# Editing a minibinder against glycine cleavage system protein H

The binder covers a surface of short strands and loops on glycine cleavage system protein H from Alphaproteobacteria. Valine, glycine and proline form a nonpolar patch there, bordered by lysines, arginines and a glutamate. The 86-residue minibinder meets this surface mainly with its second and fourth helices.

Target sequence: MANVSGCELPDHLLYDVANHLWYEPIDGGLVRFGMTSIAMALADNKLFAFTPKRVGRDFEKGKSCAVIESGKWVGPARAAFAGVVTEVNEALIKRPMLAVMDPYGKGWMLIARPSEADPLAGLLAGAAMQQAYADWMRDNNFAGCPPVSQ

Starting binder: MKLSKKLKKSKIENNEFFKEIRKDFYEFLANMDDDDNVTEETFEEKVDKFWYSLMKKYDFSPEEKKEIKEFFAEKAKKFSEFFKKR

All structures and effects described here come from computation, not from experiment. Each candidate is made from the incumbent, the best design so far, and compared with it. Edits are always to the binder.

## Glutamate in place of Asp33

With glutamate in place of Asp33, predicted binding is weaker, and the starting design remains the incumbent. On helix 2, Asp33 hydrogen-bonds to the backbone of target Ser64, rests against target Pro76 and forms a salt bridge with target Arg78. Glutamate keeps the charge but may be too long for this arrangement. The candidate cannot be placed reliably, so its contacts are unknown.

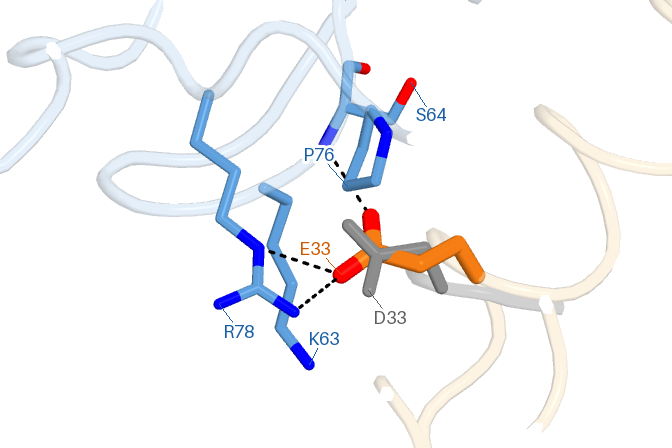
Glutamate in place of Asp33 near target Ser64, Pro76 and Arg78, with the old side chain gray, the new one orange and target residues blue. Dashes in these pictures mark polar contacts in a single prediction; the discussion ignores those that don't recur across predictions.

## Proline in place of Ala30, asparagine in place of Lys75

Proline in place of Ala30, together with asparagine in place of Lys75, is predicted to impair binding severely. In the incumbent, Ala30 touches target Lys53, while Lys75 on helix 4 pairs with target Glu69 and lies against target Val74. The candidate has no dependable pose. Proline could distort helix 2, and asparagine lacks lysine's charge and reach, so either may be responsible.

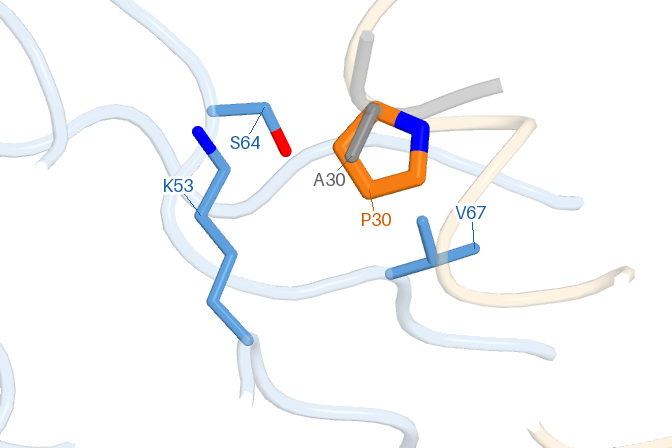
Proline in place of Ala30, with target Lys53, Ser64 and Val67.

## Serine in place of Lys9 and Asp34

Serine in place of both Lys9 and Asp34 leaves predicted binding about the same, and neither edit is kept. Position 9, on helix 1, has no lasting target contact with either residue. Ser34 gives up aspartate's salt bridge with target Lys53 and its hydrogen bond to the target Ser64 backbone. Those bonds appear dispensable here, perhaps because water can satisfy exposed polar groups.

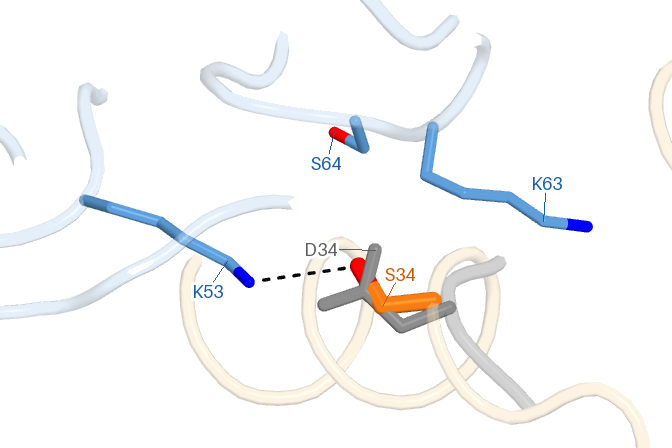
Serine in place of Asp34, with target Lys53, Lys63 and Ser64.

## Methionine in place of Ala30

Predicted binding is stronger with methionine in place of Ala30, and this candidate becomes the incumbent. Alanine reaches only target Lys53, whereas methionine also lies against target Ser64, Ala66 and Val67. The long, flexible side chain probably fills space that alanine leaves open.

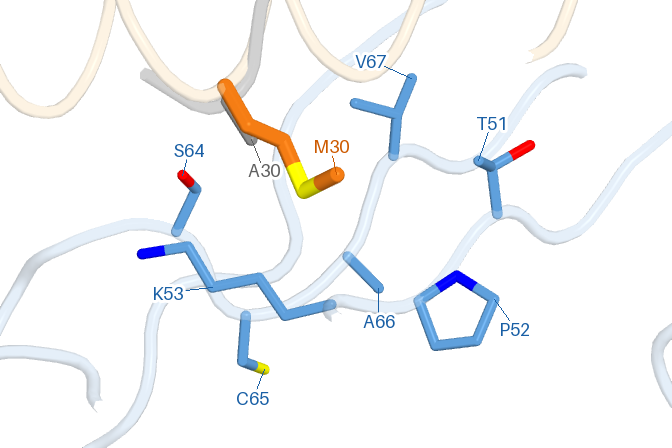
Methionine in place of Ala30, with target Lys53, Ser64, Ala66 and Val67.

## Tyrosine in place of Phe82

Tyrosine in place of Phe82 has little predicted effect, so phenylalanine stays. The new ring, on helix 4, still covers target Gly75 and Pro76, and the backbone still hydrogen-bonds to target Arg78. Contact with target Trp73 is lost, and the added hydroxyl finds no partner on the target.

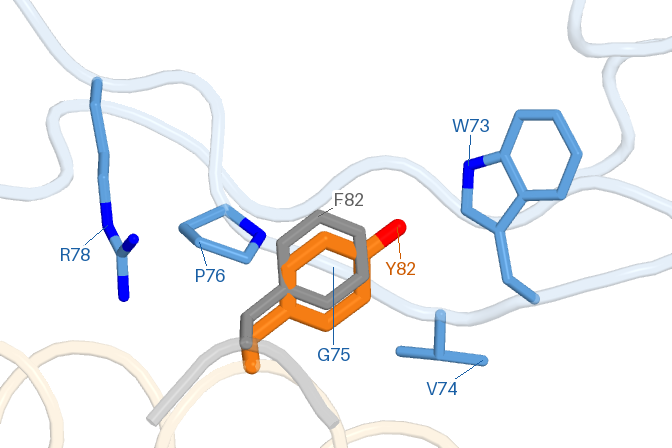
Tyrosine in place of Phe82, with target Trp73, Gly75, Pro76 and Arg78.

## Glutamine in place of Met30, threonine in place of Asn31

With glutamine in place of Met30 and threonine in place of Asn31, predicted binding holds steady and the incumbent stands. Glutamine trades much of methionine's packing for hydrogen bonds to the backbone of target Thr51 and Pro52, which may compensate. Asn31 only grazes target Arg57, so threonine's lack of contact probably costs little.

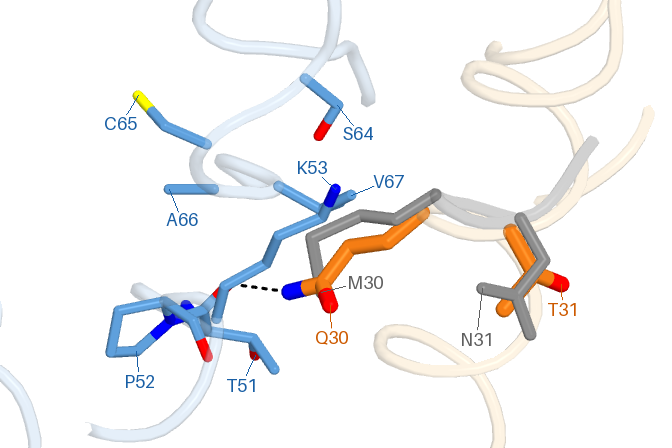
Glutamine in place of Met30 and threonine in place of Asn31, with target Thr51, Pro52, Lys53 and Val67.

## Valine in place of Asp33, tryptophan in place of Lys75

The predicted effect of valine in place of Asp33 and tryptophan in place of Lys75 is strongly negative. Valine still touches target Pro76 but cannot bond with target Ser64 or Arg78. Tryptophan lies against target Glu69 and Val74 without lysine's salt bridge, and binder Tyr26 loses its hydrogen bond to that glutamate. Packing alone seems a poor substitute for these polar pairings, though the loss cannot be assigned to either edit.

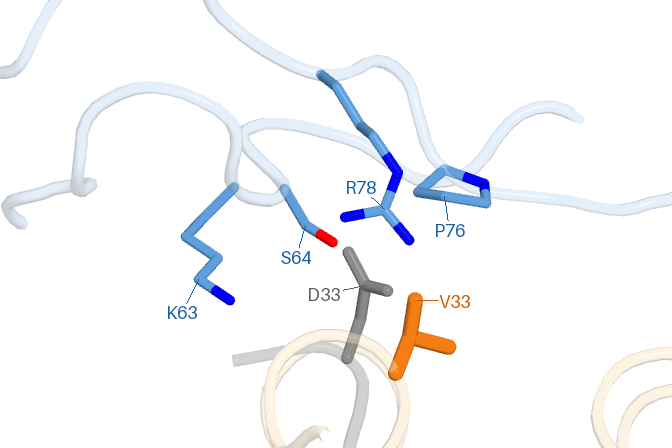
Valine in place of Asp33, with target Ser64, Pro76 and Arg78.

## Leucine in place of Glu13

Leucine in place of Glu13 makes no appreciable difference to predicted binding and is not kept. This loop glutamate sits near the like-charged target Glu69, while leucine makes no persistent contact. Any repulsion it removes is probably small.

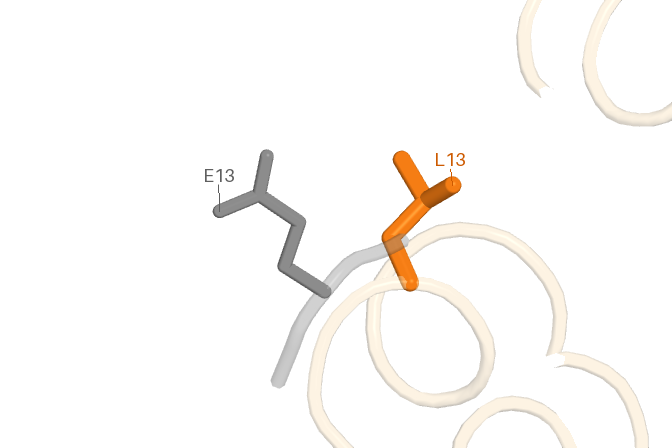
Leucine in place of Glu13, with the old binder laid onto the new pose and no target residue close enough to draw.

## Alanine in place of Phe79, leucine in place of Phe82

Predicted binding is much weaker with alanine in place of Phe79 and leucine in place of Phe82. Between them, the rings cover the target from Trp73 to Pro76. Alanine no longer reaches this stretch, leucine touches only Pro76, and binder Lys78 slips off target Val74. Helix 4 appears to lose much of its nonpolar footing.

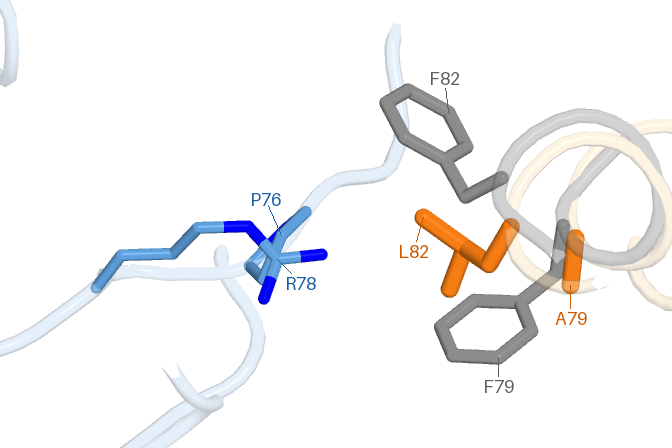
Alanine in place of Phe79 and leucine in place of Phe82 near target Pro76 and Arg78, with the old binder laid onto the new pose.

## Tryptophan in place of Lys23, aspartate in place of Asn31

Tryptophan in place of Lys23 and aspartate in place of Asn31 are together predicted to improve binding, and both join the incumbent. Lys23 puts a positive charge beside target Arg54. Tryptophan removes that charge, spreads over target Thr51, Pro52, Arg54 and Ile93, and hydrogen-bonds to the Pro52 backbone. Asp31 turns a glancing contact with target Arg57 into a salt bridge. Both edits suit this basic edge of the site, and either could supply the gain.

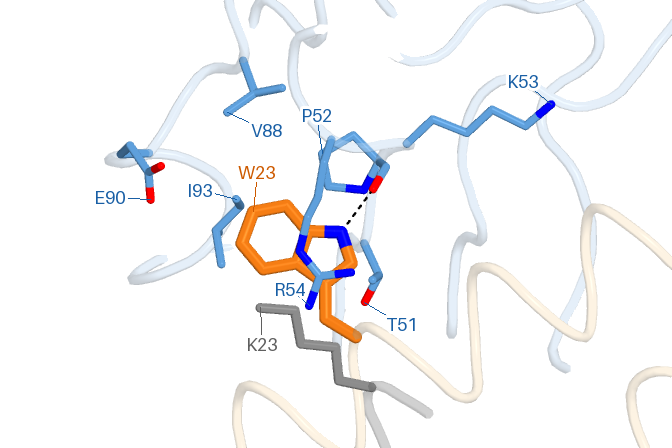
Tryptophan in place of Lys23, with target Thr51, Pro52, Arg54 and Ile93.

## Isoleucine in place of Met30, phenylalanine in place of Arg86

Isoleucine in place of Met30, combined with phenylalanine in place of Arg86, has a large negative predicted effect. Isoleucine keeps methionine's contacts except the one with target Cys65, and either residue at the binder's C-terminus merely brushes target Arg78. Isoleucine's branched shape may fit less well, but the contacts do not explain so large a drop.

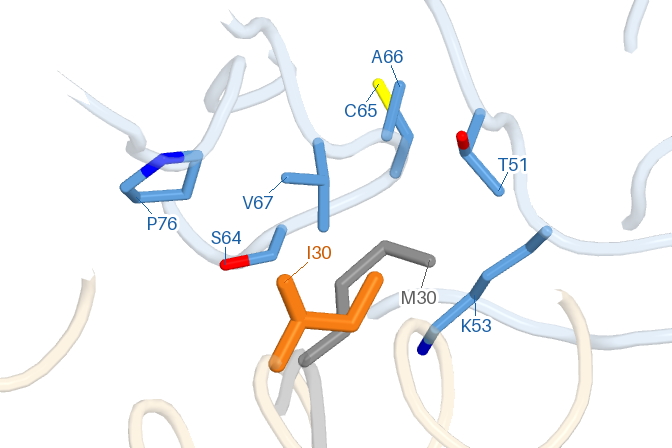
Isoleucine in place of Met30, with target Lys53, Ser64, Cys65, Ala66 and Val67.

## Aspartate in place of Glu27, tyrosine in place of Phe79

With aspartate in place of Glu27 and tyrosine in place of Phe79, predicted binding is weaker. The shorter acid keeps the salt bridges with target Arg54 and Arg57, but loses its packing against them and its hydrogen bond to the Arg54 backbone. Tyrosine covers the same target residues as phenylalanine. The contacts therefore point toward position 27, without isolating it.

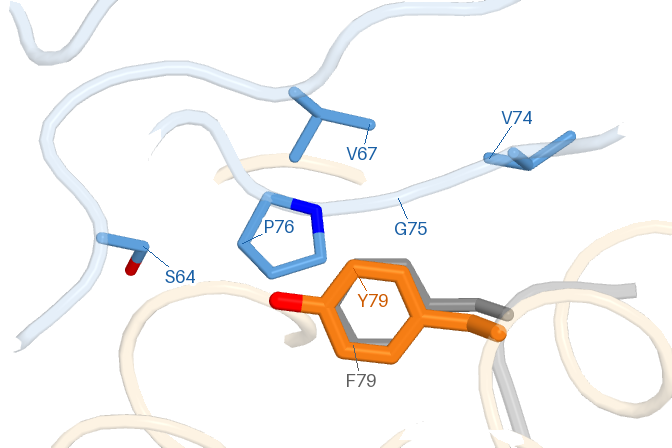
Tyrosine in place of Phe79, with target Val67, Val74, Gly75 and Pro76.

## Serine in place of Phe82

Predicted binding is essentially unchanged by serine in place of Phe82, and the incumbent stays. Serine touches target Pro76 but gives up the ring's contacts with target Trp73, Val74 and Gly75. A ring here is apparently optional, suggesting that the earlier loss of both phenylalanines owes more to position 79.

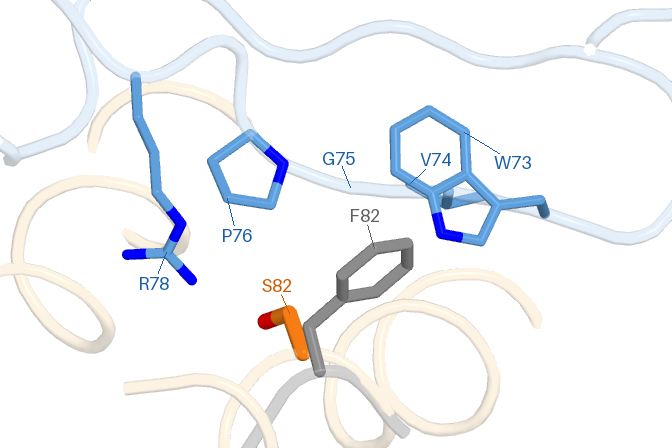
Serine in place of Phe82, with target Trp73, Val74, Gly75 and Pro76.

## Phenylalanine in place of Tyr26, alanine in place of Arg86

The predicted effect is neutral for phenylalanine in place of Tyr26 and alanine in place of Arg86, and neither is adopted. Phenylalanine preserves the packing against target Thr51 and Val67 and also touches target Glu69, so the hydroxyl seems unnecessary. Ala86 loses only a faint contact with target Arg78.

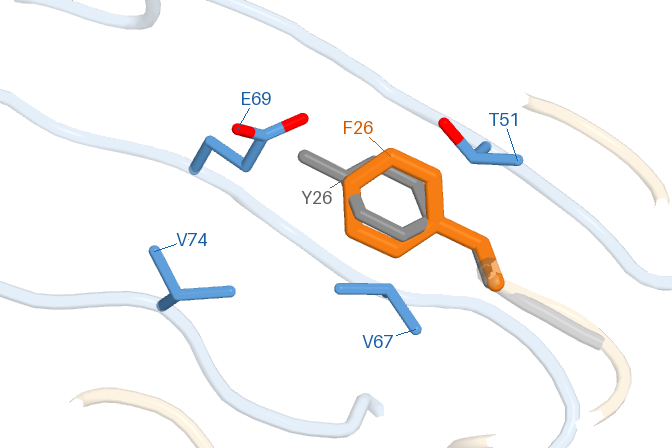
Phenylalanine in place of Tyr26, with target Thr51, Val67 and Glu69.

## Arginine in place of Lys75, methionine in place of Phe82

Arginine in place of Lys75 and methionine in place of Phe82 give stronger predicted binding, making this candidate the incumbent. Arginine keeps the salt bridge with target Glu69 and adds packing against target Val74, while methionine retains only the contact with target Pro76. Elsewhere, binder Lys19 pairs with target Glu90, and binder Met30 and Asp34 gain hydrogen bonds to target Ser64. Arginine's longer reach may help, but the gain belongs to the pair.

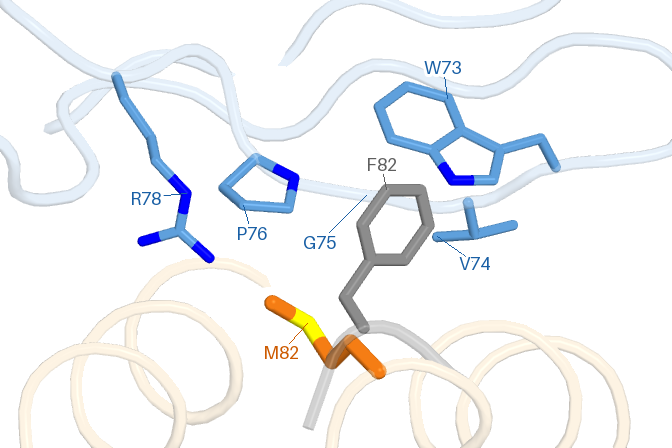
Methionine in place of Phe82, with target Trp73, Val74, Gly75 and Pro76.

## Phenylalanine in place of Asp24, serine in place of Asp34

Phenylalanine in place of Asp24 and serine in place of Asp34 are predicted to impair binding greatly. Phe24 forfeits a salt bridge with target Arg54 and finds no stable contact, while binder Glu20 also loses its bonds to that arginine. Ser34 gives up bonds to target Lys53 and Ser64. Its earlier tolerance casts suspicion on position 24, although Asp34 is more engaged in this incumbent.

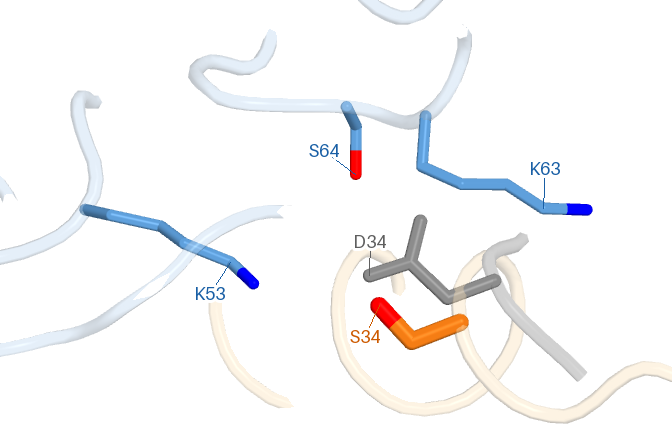
Serine in place of Asp34, with target Lys53, Lys63 and Ser64.

## Alanine in place of Met30, asparagine in place of Asp31

Alanine in place of Met30 and asparagine in place of Asp31 restore the starting residues, and the predicted effect is negative. Alanine touches only target Lys53, leaving the stretch from target Ser64 to Val67. Asparagine exchanges the salt bridge with target Arg57 for a hydrogen bond to target Lys53. Lost packing and lost charge may both contribute.

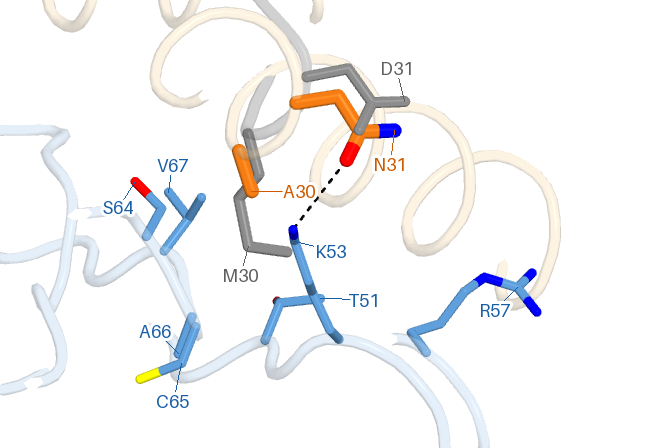
Alanine in place of Met30 and asparagine in place of Asp31, with target Lys53, Arg57, Ser64 and Val67.

## Alanine in place of Met30, tyrosine in place of Phe79

With alanine in place of Met30 and tyrosine in place of Phe79, predicted binding stays about level, and the incumbent is retained. Alanine again loses most of methionine's contacts, while tyrosine matches phenylalanine against target Val67, Val74 and Gly75. New packing of binder Leu29 against target Val67 may offset the loss. Methionine's advantage thus seems to depend on its surroundings, and Asp31 may matter more in the preceding candidate.

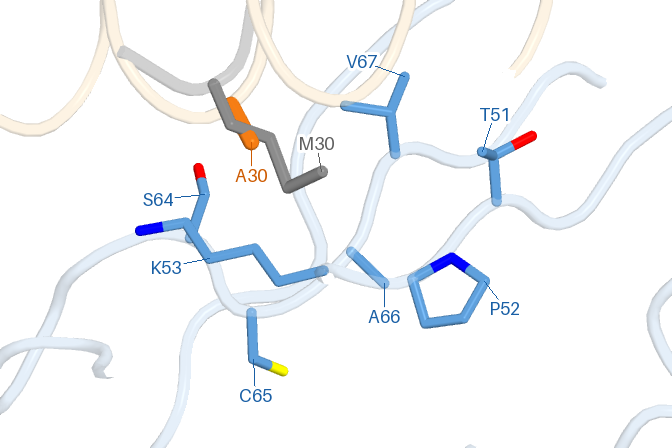
Alanine in place of Met30, with target Lys53, Ser64, Cys65, Ala66 and Val67.

## The final design

The best design overall carries tryptophan in place of Lys23, methionine in place of Ala30, aspartate in place of Asn31, arginine in place of Lys75 and methionine in place of Phe82. Its predicted binding is much stronger than the starting design's, and its interface is modelled with confidence.

Final binder: MKLSKKLKKSKIENNEFFKEIRWDFYEFLMDMDDDDNVTEETFEEKVDKFWYSLMKKYDFSPEEKKEIKEFFAERAKKFSEMFKKR

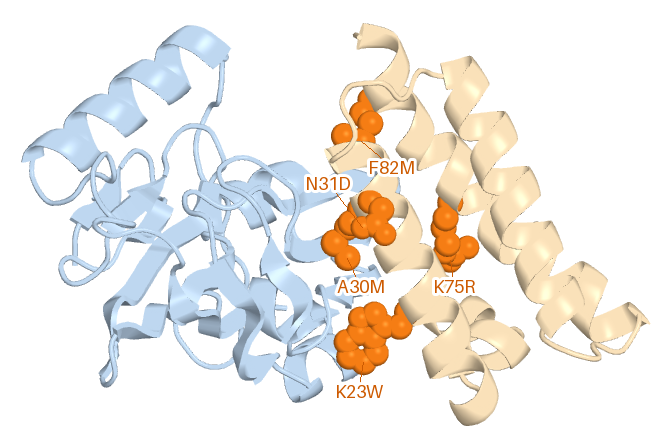
The whole final complex, with the target pale blue, the binder pale orange and the side chains that differ from the start as orange spheres.

## What this target wants from a binder

The predictions favor acidic side chains along helix 2, facing the target's basic border. Binder Asp24 and Glu27 meet target Arg54, Asp31 meets target Arg57, and Asp33 meets target Arg78. Length appears to matter as well as charge, with aspartate preferred at 33 and probably glutamate at 27. Opposite target Glu69, binder position 75 favors a long, positive side chain.

For packing, the predictions favor tryptophan at binder position 23, against target Pro52 and Ile93, and aromatic rings at 26 and 79, around target Val67. Methionine suits position 30, although glutamine and alanine are each tolerated in one combination. Positions 13 and 82 appear permissive.

The predictions argue against proline within helix 2, nonpolar replacements for the charges at 24, 33 and 75, shrinking Phe79, and pairing isoleucine at 30 with phenylalanine at 86. These warnings come from paired edits, so they apply most firmly to the combinations tried.